Designing a nanobody against a Thioclava atlantica arginine transporter

The target is an arginine transporter from Thioclava atlantica.

Target sequence: MTFKTTLGLCAFAGAMAIASGASAGAIDSACQTSGRANDPGICSCIQQVADMTLSNRDQRRAASLFRDPEKAQDVRMSDRKSDADFWDRYKNFASTAEGFCNQ

Starting nanobody, numbered sequentially along the chain: QVQLQESGGGLVQAGGSLRLSCVASGRDFRITNAVWFRQAPGKERKFVAAISGGITNYAESVKGRFTISRDNAKNTVHLQMNSLKPEDTAVYYCHSSDSENGDYYWGKGTQVTVSS

Predicted complex (target, then binder):
Amino acid sequence: MTFKTTLGLCAFAGAMAIASGASAGAIDSACQTSGRANDPGICSCIQQVADMTLSNRDQRRAASLFRDPEKAQDVRMSDRKSDADFWDRYKNFASTAEGFCNQ
Amino acid sequence: QVQLQESGGGLVQAGGSLRLSCVASGRDFRITNAVWFRQAPGKERKFVAAISGGITNYAESVKGRFTISRDNAKNTVHLQMNSLKPEDTAVYYCHSSDSENGDYYWGKGTQVTVSS
Repeated sequence: MTFKTTLGLCAFAGAMAIASGASAGAIDSACQTSGRANDPGICSCIQQVADMTLSNRDQRRAASLFRDPEKAQDVRMSDRKSDADFWDRYKNFASTAEGFCNQ
Repeated sequence: QVQLQESGGGLVQAGGSLRLSCVASGRDFRITNAVWFRQAPGKERKFVAAISGGITNYAESVKGRFTISRDNAKNTVHLQMNSLKPEDTAVYYCHSSDSENGDYYWGKGTQVTVSS
């Protein structure tokens, strides 16, 4: 009848510890793993910018560049038209994120 | 086919105001997110203002002077530009995207010229 029966771990307590893995998108996930999580709002803000400036396909490509900076340099230096077109869209995203999220 | 069309640019004296509009033409596209960019002669295109889901933000150089808004009934985005400076002289572009479709939409731009 008292709180001394605390050794009974209920399944309800385990269910209450559900980590909401509802990462909204690829940019947020890549941003979190890049060590920018000191500002708890920054990765979410950058993802919101990605939703305004990049298609879902381009967001996945951009996220891969966050994880691999050497690949980002390869895309930037590429002579292929499709890479140059992507890089232009990526620059629009980056410019917007800089202005929108560093306020 | 969806096209964005900017309007409201022109020549204005410093301290004046202009109101830009961006309207989507074509069926089945609703502007839910929009970004204004500007490009001065010989410079890279730069962010000016954005609206998404009622949340707005601005480049530091225009904050307090420019206001972005959306008129859902008219499928139009506006940029109210007050206290204009010669440094605001540029071609202004409206951009919107459909991230699910993978489509990007740009207007052709509207010239804003601010004279002293």

All structures and binding outcomes here come from computation, not measurement.

1. What does aspartate in place of Tyr104, in the nanobody's CDR3 loop, do? Prediction: The candidate is far less likely to bind, by the model. The tyrosine lies against the target's Leu54, Ser55 and Arg89 and hydrogen-bonds to its Ser55 and Asp58. With aspartate, the nanobody cannot be placed reliably. A short acid probably gives up the ring's packing while bringing a negative charge near target Asp58.

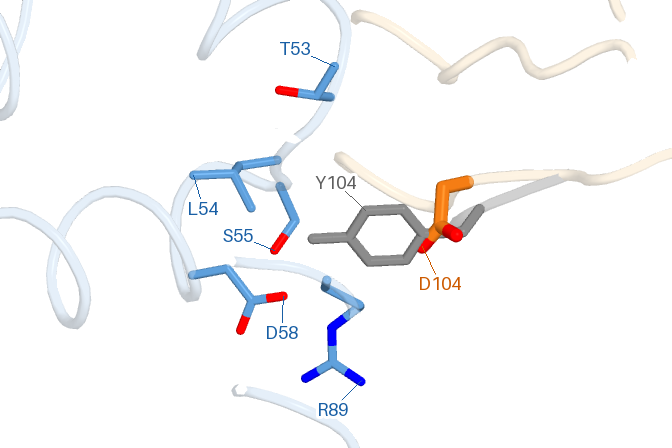
Aspartate (new, orange) in place of Tyr104 (old, gray), overlaid on the earlier pose, with target Leu54, Ser55, Asp58 and Arg89 in blue. The close-ups each come from a single predicted structure, whose polar contacts are dashed; the discussion ignores those that don't recur across predictions.

2. How does tyrosine fare in place of Asn57, in CDR2? Prediction: It is expected to diminish binding. Both side chains rest on target Phe100, but only asparagine hydrogen-bonds to its backbone. Losing that bond with nothing in return may explain the decline.

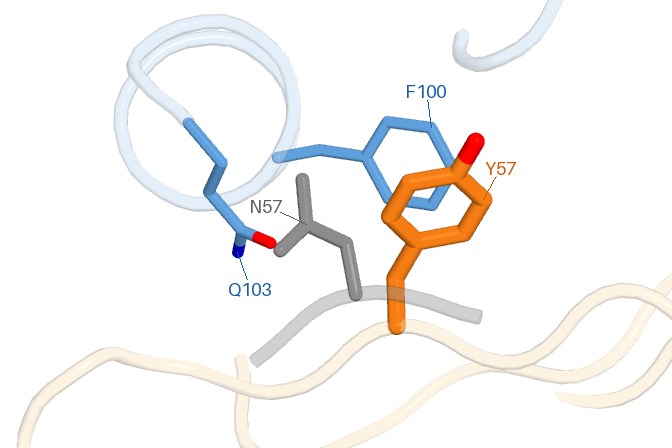
Tyrosine in place of Asn57, beside target Phe100 and Gln103.

3. What about phenylalanine in place of Ser52 and methionine in place of Ile55, in CDR2, with asparagine in place of Gly102, in CDR3? Prediction: The combination is inferior by the score. Position 52 still meets target Met52, position 55 still grazes target Gln48 and Phe100, and Asn102 adds packing and a hydrogen bond to target Ser55. These contacts do not explain the decline.

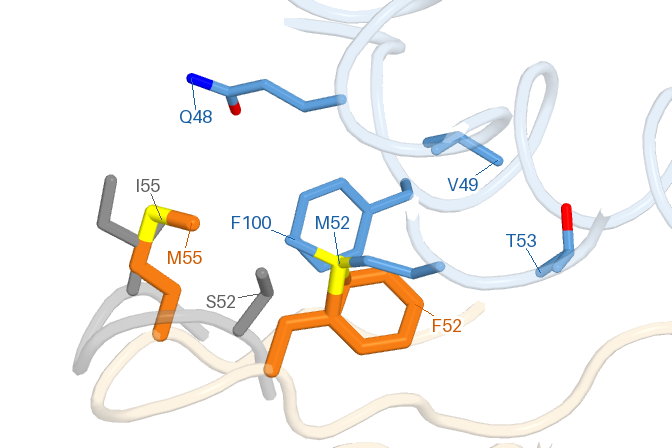
Phenylalanine in place of Ser52 and methionine in place of Ile55, near target Gln48, Met52 and Phe100.

4. What happens with alanine in place of both Glu100 and Asn101, in CDR3? Prediction: The pair is expected to boost binding greatly, and this candidate becomes the working design. Before and after, position 100 only brushes target Asn56 and position 101 has no lasting contact. The neighboring Ser99, however, gains hydrogen bonds to the backbone of target Asp51 and Leu54. The loop may settle better, though neither alanine can be credited alone.

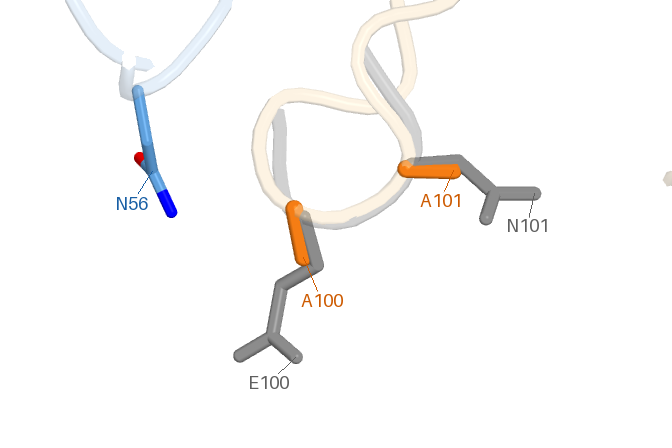
Alanine in place of Glu100 and Asn101, near target Asn56.

5. What follows from aspartate in place of both Asn57 in CDR2 and Ser99 in CDR3? Prediction: The modelled effect is strongly deleterious. In the working design, Asn57 bonds to the backbone of target Phe100, and Ser99 to that of target Asp51, Leu54 and Asn56. The candidate has no dependable binding arrangement. Aspartate's side chain cannot donate a hydrogen bond, and target Asp51 may repel it at position 99.

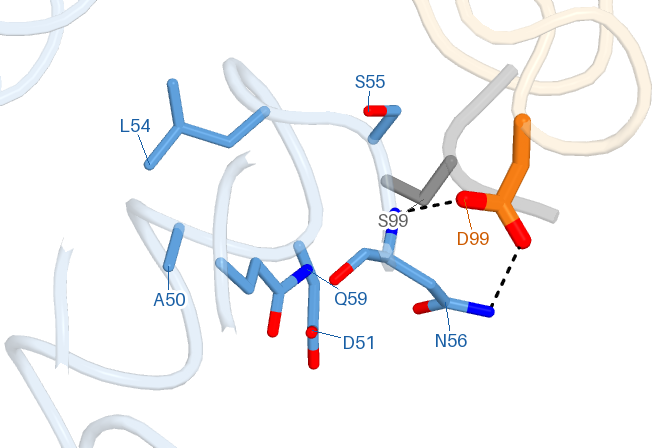
Aspartate in place of Ser99, with target Asp51, Leu54, Ser55 and Asn56.

6. How about tyrosine in place of Ile55 in CDR2, with isoleucine in place of Tyr104 in CDR3? Prediction: By the score, this is far inferior to the working design. The nanobody docks differently. Position 55 leaves the edge of target Phe100 for target Thr53, Leu54, Ser55 and Arg89, largely Tyr104's former patch, while Ile104 lands on target Ser95 and Glu98. Either substitution could drive the rearrangement.

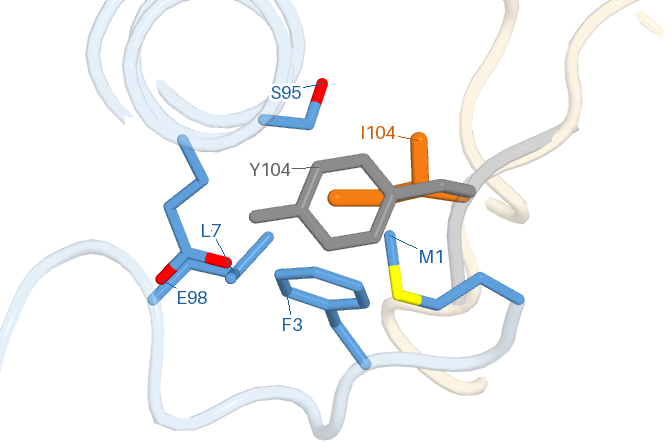
Isoleucine in place of Tyr104, near target Ser95 and Glu98, with the earlier nanobody overlaid on the new pose.

7. What comes of glutamine in place of Tyr58 in CDR2, plus asparagine in place of both His95 and Ser99 in CDR3? Prediction: Binding becomes much less likely, by the model. Position 58 trades a backbone hydrogen bond to target Gln103 for a faint touch on target Gly99, and position 95 loses its slight contact with target Met52 and Thr53. Asn99 keeps serine's contacts except the bond to target Leu54, and nanobody Ala50 leaves target Met52. Several small losses may add up.

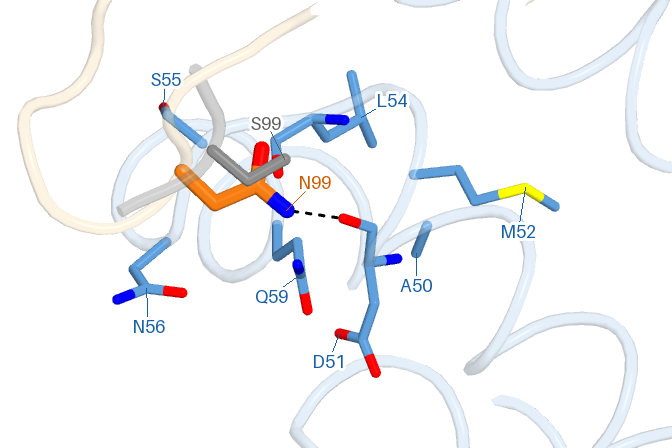
Asparagine in place of Ser99, with target Asp51, Leu54, Ser55 and Asn56.

8. What is the effect of tyrosine in place of Ser52 in CDR2 and lysine in place of Gly102 in CDR3? Prediction: Together they are expected to diminish binding sharply. Tyr52 reaches target Gln48 as well as Met52, but Lys102 loses glycine's light touch on target Ser55. Nanobody Ser99 also loses its bonds to target Asp51 and Leu54 and its packing on target Ser55, suggesting that CDR3 is unsettled.

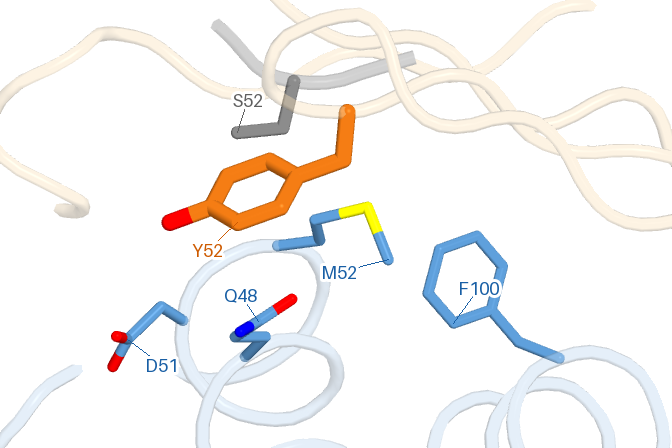
Tyrosine in place of Ser52, near target Gln48, Met52 and Phe100.

9. How does histidine do in place of Tyr104? Prediction: The substitution is modelled as strongly deleterious. No reliable complex emerges. Histidine keeps a ring but is shorter, so it probably cannot reproduce tyrosine's hydrogen bonds to target Ser55 and Asp58, on which this version of the nanobody may depend.

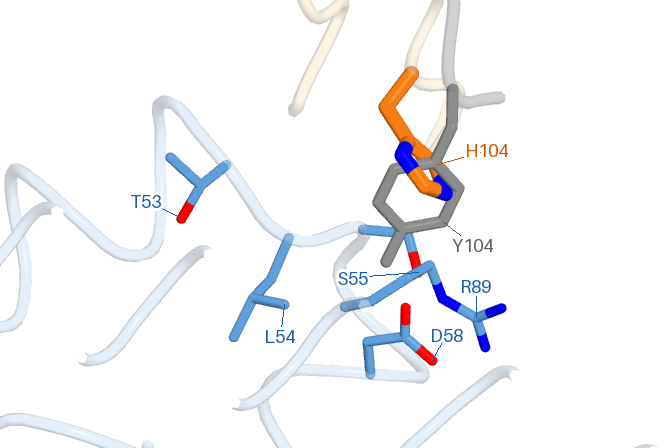
Histidine in place of Tyr104, with target Leu54, Ser55, Asp58 and Arg89.

10. What if all three loops change, with leucine in place of Asn33, tyrosine in place of Asn57 and threonine in place of Ser99? Prediction: The model finds this candidate far less likely to bind. The original residues meet target Met52, Phe100 and the backbone around Leu54, respectively, but the new complex is too uncertain to interpret. Tyr57 is unfavorable alone in candidate 2, and the other substitutions' shares are unknown.

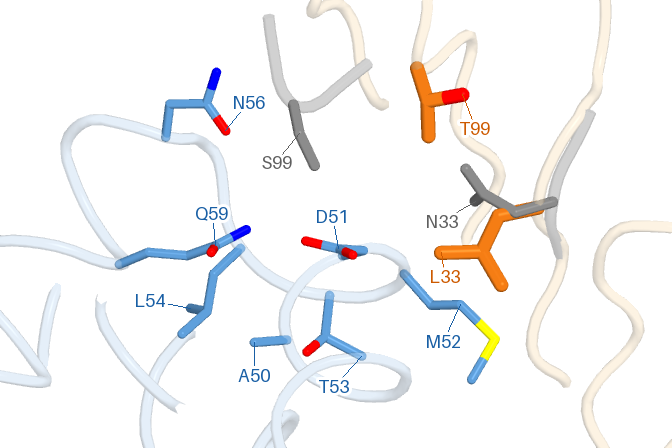
Threonine in place of Ser99 and leucine in place of Asn33, overlaid on the earlier pose near target Asp51, Met52 and Leu54.

11. What does phenylalanine in place of Ser97, in CDR3, bring? Prediction: The result is far inferior by the score. Serine's hydrogen bond to the backbone of target Met52 gives way to ring packing along target Met52, Thr53, Leu54 and Ser55. Meanwhile, nanobody Ser99 loses its bonds to target Asp51 and Leu54, and nanobody Ala50 leaves target Met52. In this setting, the ring seems to disturb more than it adds.

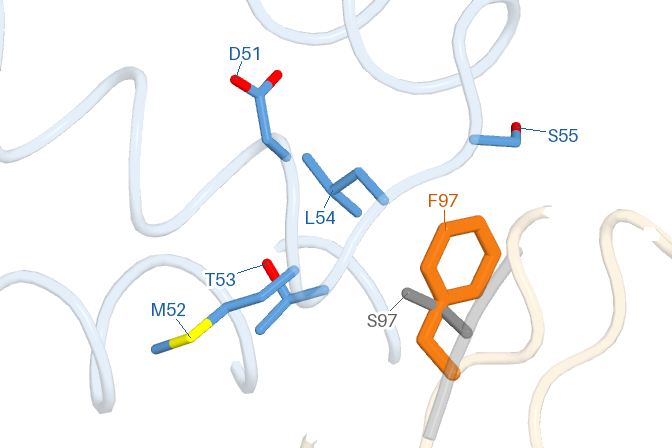
Phenylalanine in place of Ser97, beside target Asp51 through Ser55.

12. What about arginine in place of Tyr58, proline in place of His95 and glutamate in place of Ser99? Prediction: The trio is expected to diminish binding severely. The old residues bond to target Gln103, skim target Met52 and Thr53, and hold the target backbone around Leu54, respectively. The candidate has no trustworthy placement. Proline may distort the base of CDR3, or target Asp51 may repel glutamate.

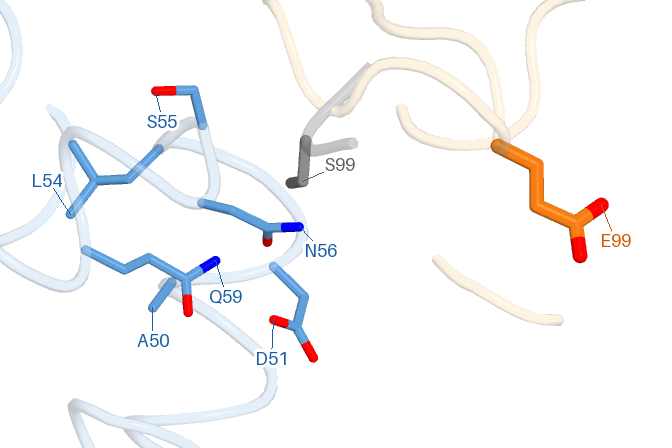
Glutamate in place of Ser99, overlaid on the earlier pose near target Asp51, Leu54 and Asn56.

13. How does leucine fare in place of Ser52, in CDR2? Prediction: It is modelled as beneficial and joins the two alanines in the working design. Serine meets only target Met52, whereas leucine also reaches target Val49 and Phe100, a hydrophobic cluster that plausibly suits its branched, nonpolar side chain. Nanobody Val35 and Ile55 now settle against target Thr96 and Phe100, respectively. The gains apparently outweigh lost contacts between nanobody Ala50 and target Met52, and between nanobody Ser99 and target Ser55 and Asn56.

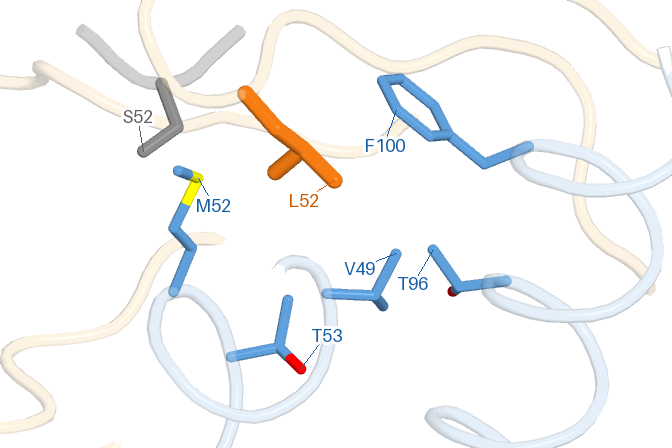
Leucine in place of Ser52, among target Val49, Met52 and Phe100.

14. What happens with isoleucine in place of Asn57 and tyrosine in place of Ser97? Prediction: By the model, this candidate is much less likely to bind. Both positions exchange hydrogen bonds to the target backbone for wider packing: Ile57 on target Gly99, Phe100 and Gln103, and Tyr97 along target Met52 through Ser55. Nanobody Phe47 and Ala50 lose target Phe100, and Ser99 loses its bond to target Asp51, so the added bulk may displace neighbors.

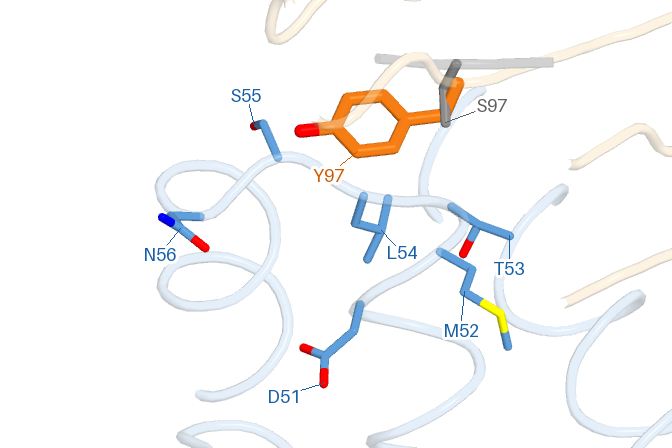
Tyrosine in place of Ser97, beside target Asp51 through Asn56.

15. What comes of arginine in place of Asn57, phenylalanine in place of Ser97 and lysine in place of Ser99? Prediction: The combination is superior by the score, and all three enter the working design. Each gives up hydrogen bonding to the target backbone. Arg57 lies against target Phe100 and Gln103, Phe97 covers target Met52 through Ser55, and Lys99 only grazes target Asp51. Nanobody Leu52 gains target Thr53, while Phe47 loses target Phe100. Phe97 is strongly unfavorable in candidate 11, so its value apparently depends on its company, which now also includes Leu52.

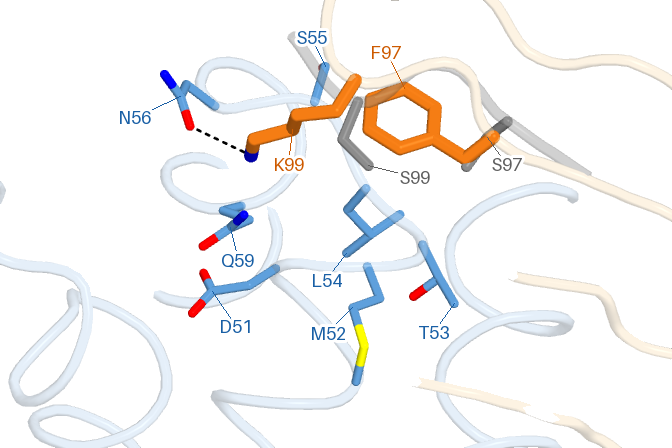
Lysine in place of Ser99 and phenylalanine in place of Ser97, along target Asp51 through Asn56.

16. What do valine in place of Ala34, in CDR1, and histidine in place of Tyr104 do together? Prediction: The pair is modelled as roughly neutral and is not carried forward. Neither residue at position 34 holds a target contact. His104 keeps target Arg89 but loses target Leu54, Ser55 and Asp58, while nanobody Lys99 gains a bond to the backbone of target Leu54. The contrast with candidate 9 could reflect support from the intervening substitutions or from Val34.

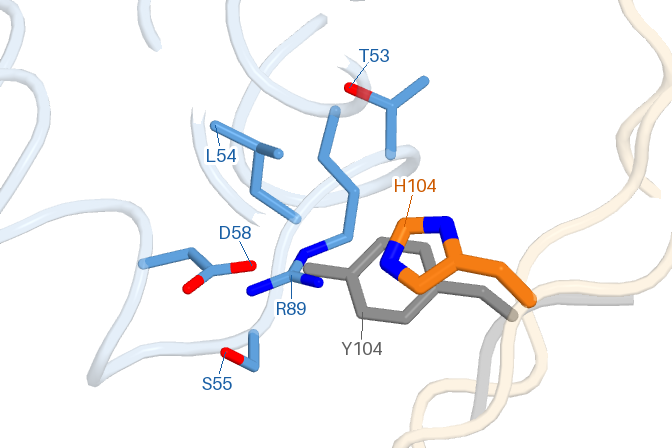
Histidine in place of Tyr104, near target Leu54, Ser55, Asp58 and Arg89.

The best design overall is candidate 15, which carries Leu52, Arg57, Phe97, Lys99, Ala100 and Ala101. It is far superior to the start by the score, and its interface is predicted with confidence.

Final sequence: QVQLQESGGGLVQAGGSLRLSCVASGRDFRITNAVWFRQAPGKERKFVAAILGGITRYAESVKGRFTISRDNAKNTVHLQMNSLKPEDTAVYYCHSFDKAAGDYYWGKGTQVTVSS

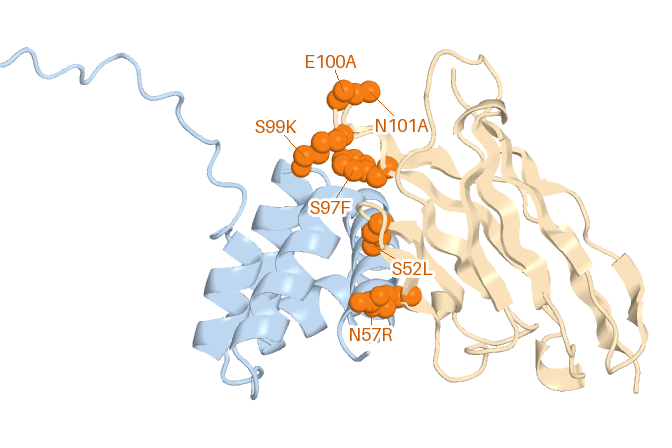
The final complex, with the target pale blue, the nanobody pale orange and side chains that differ from the start as orange spheres.

For this target, the predictions favor covering its Val49, Met52 and Phe100 with nonpolar side chains. Leucine at nanobody position 52 is the one individually demonstrated gain, flanked by Ala50 and Ile55. Along the target's Met52 to Asp58 stretch, they favor tyrosine at nanobody position 104, which both packs and hydrogen-bonds, although histidine is tolerated in the final design alongside Val34. That stretch accepts either hydrogen-bonding serines at nanobody positions 97 and 99, or Phe97 accompanied by Leu52, Arg57 and Lys99. The small alanines at 100 and 101 are strongly favored as a pair, despite hardly meeting the target.

Unchanged nanobody residues carry much of the remaining modelled interface, though no candidate tests them. Glu44 and Arg45 form salt bridges with target Lys91 and Asp88, respectively, while the aromatic Phe37, Phe47 and Trp106 lie along the target helix from Asn92 to Gly99.

The predictions disfavor aspartate at nanobody position 104 and a lone aromatic substitution at 57 or 97. Acids at 57 or 99 and aromatic rings at 52 also fare poorly, though they appear only in combinations. Extra packing is no benefit by itself, so each new contact has to be weighed against what its neighbors lose.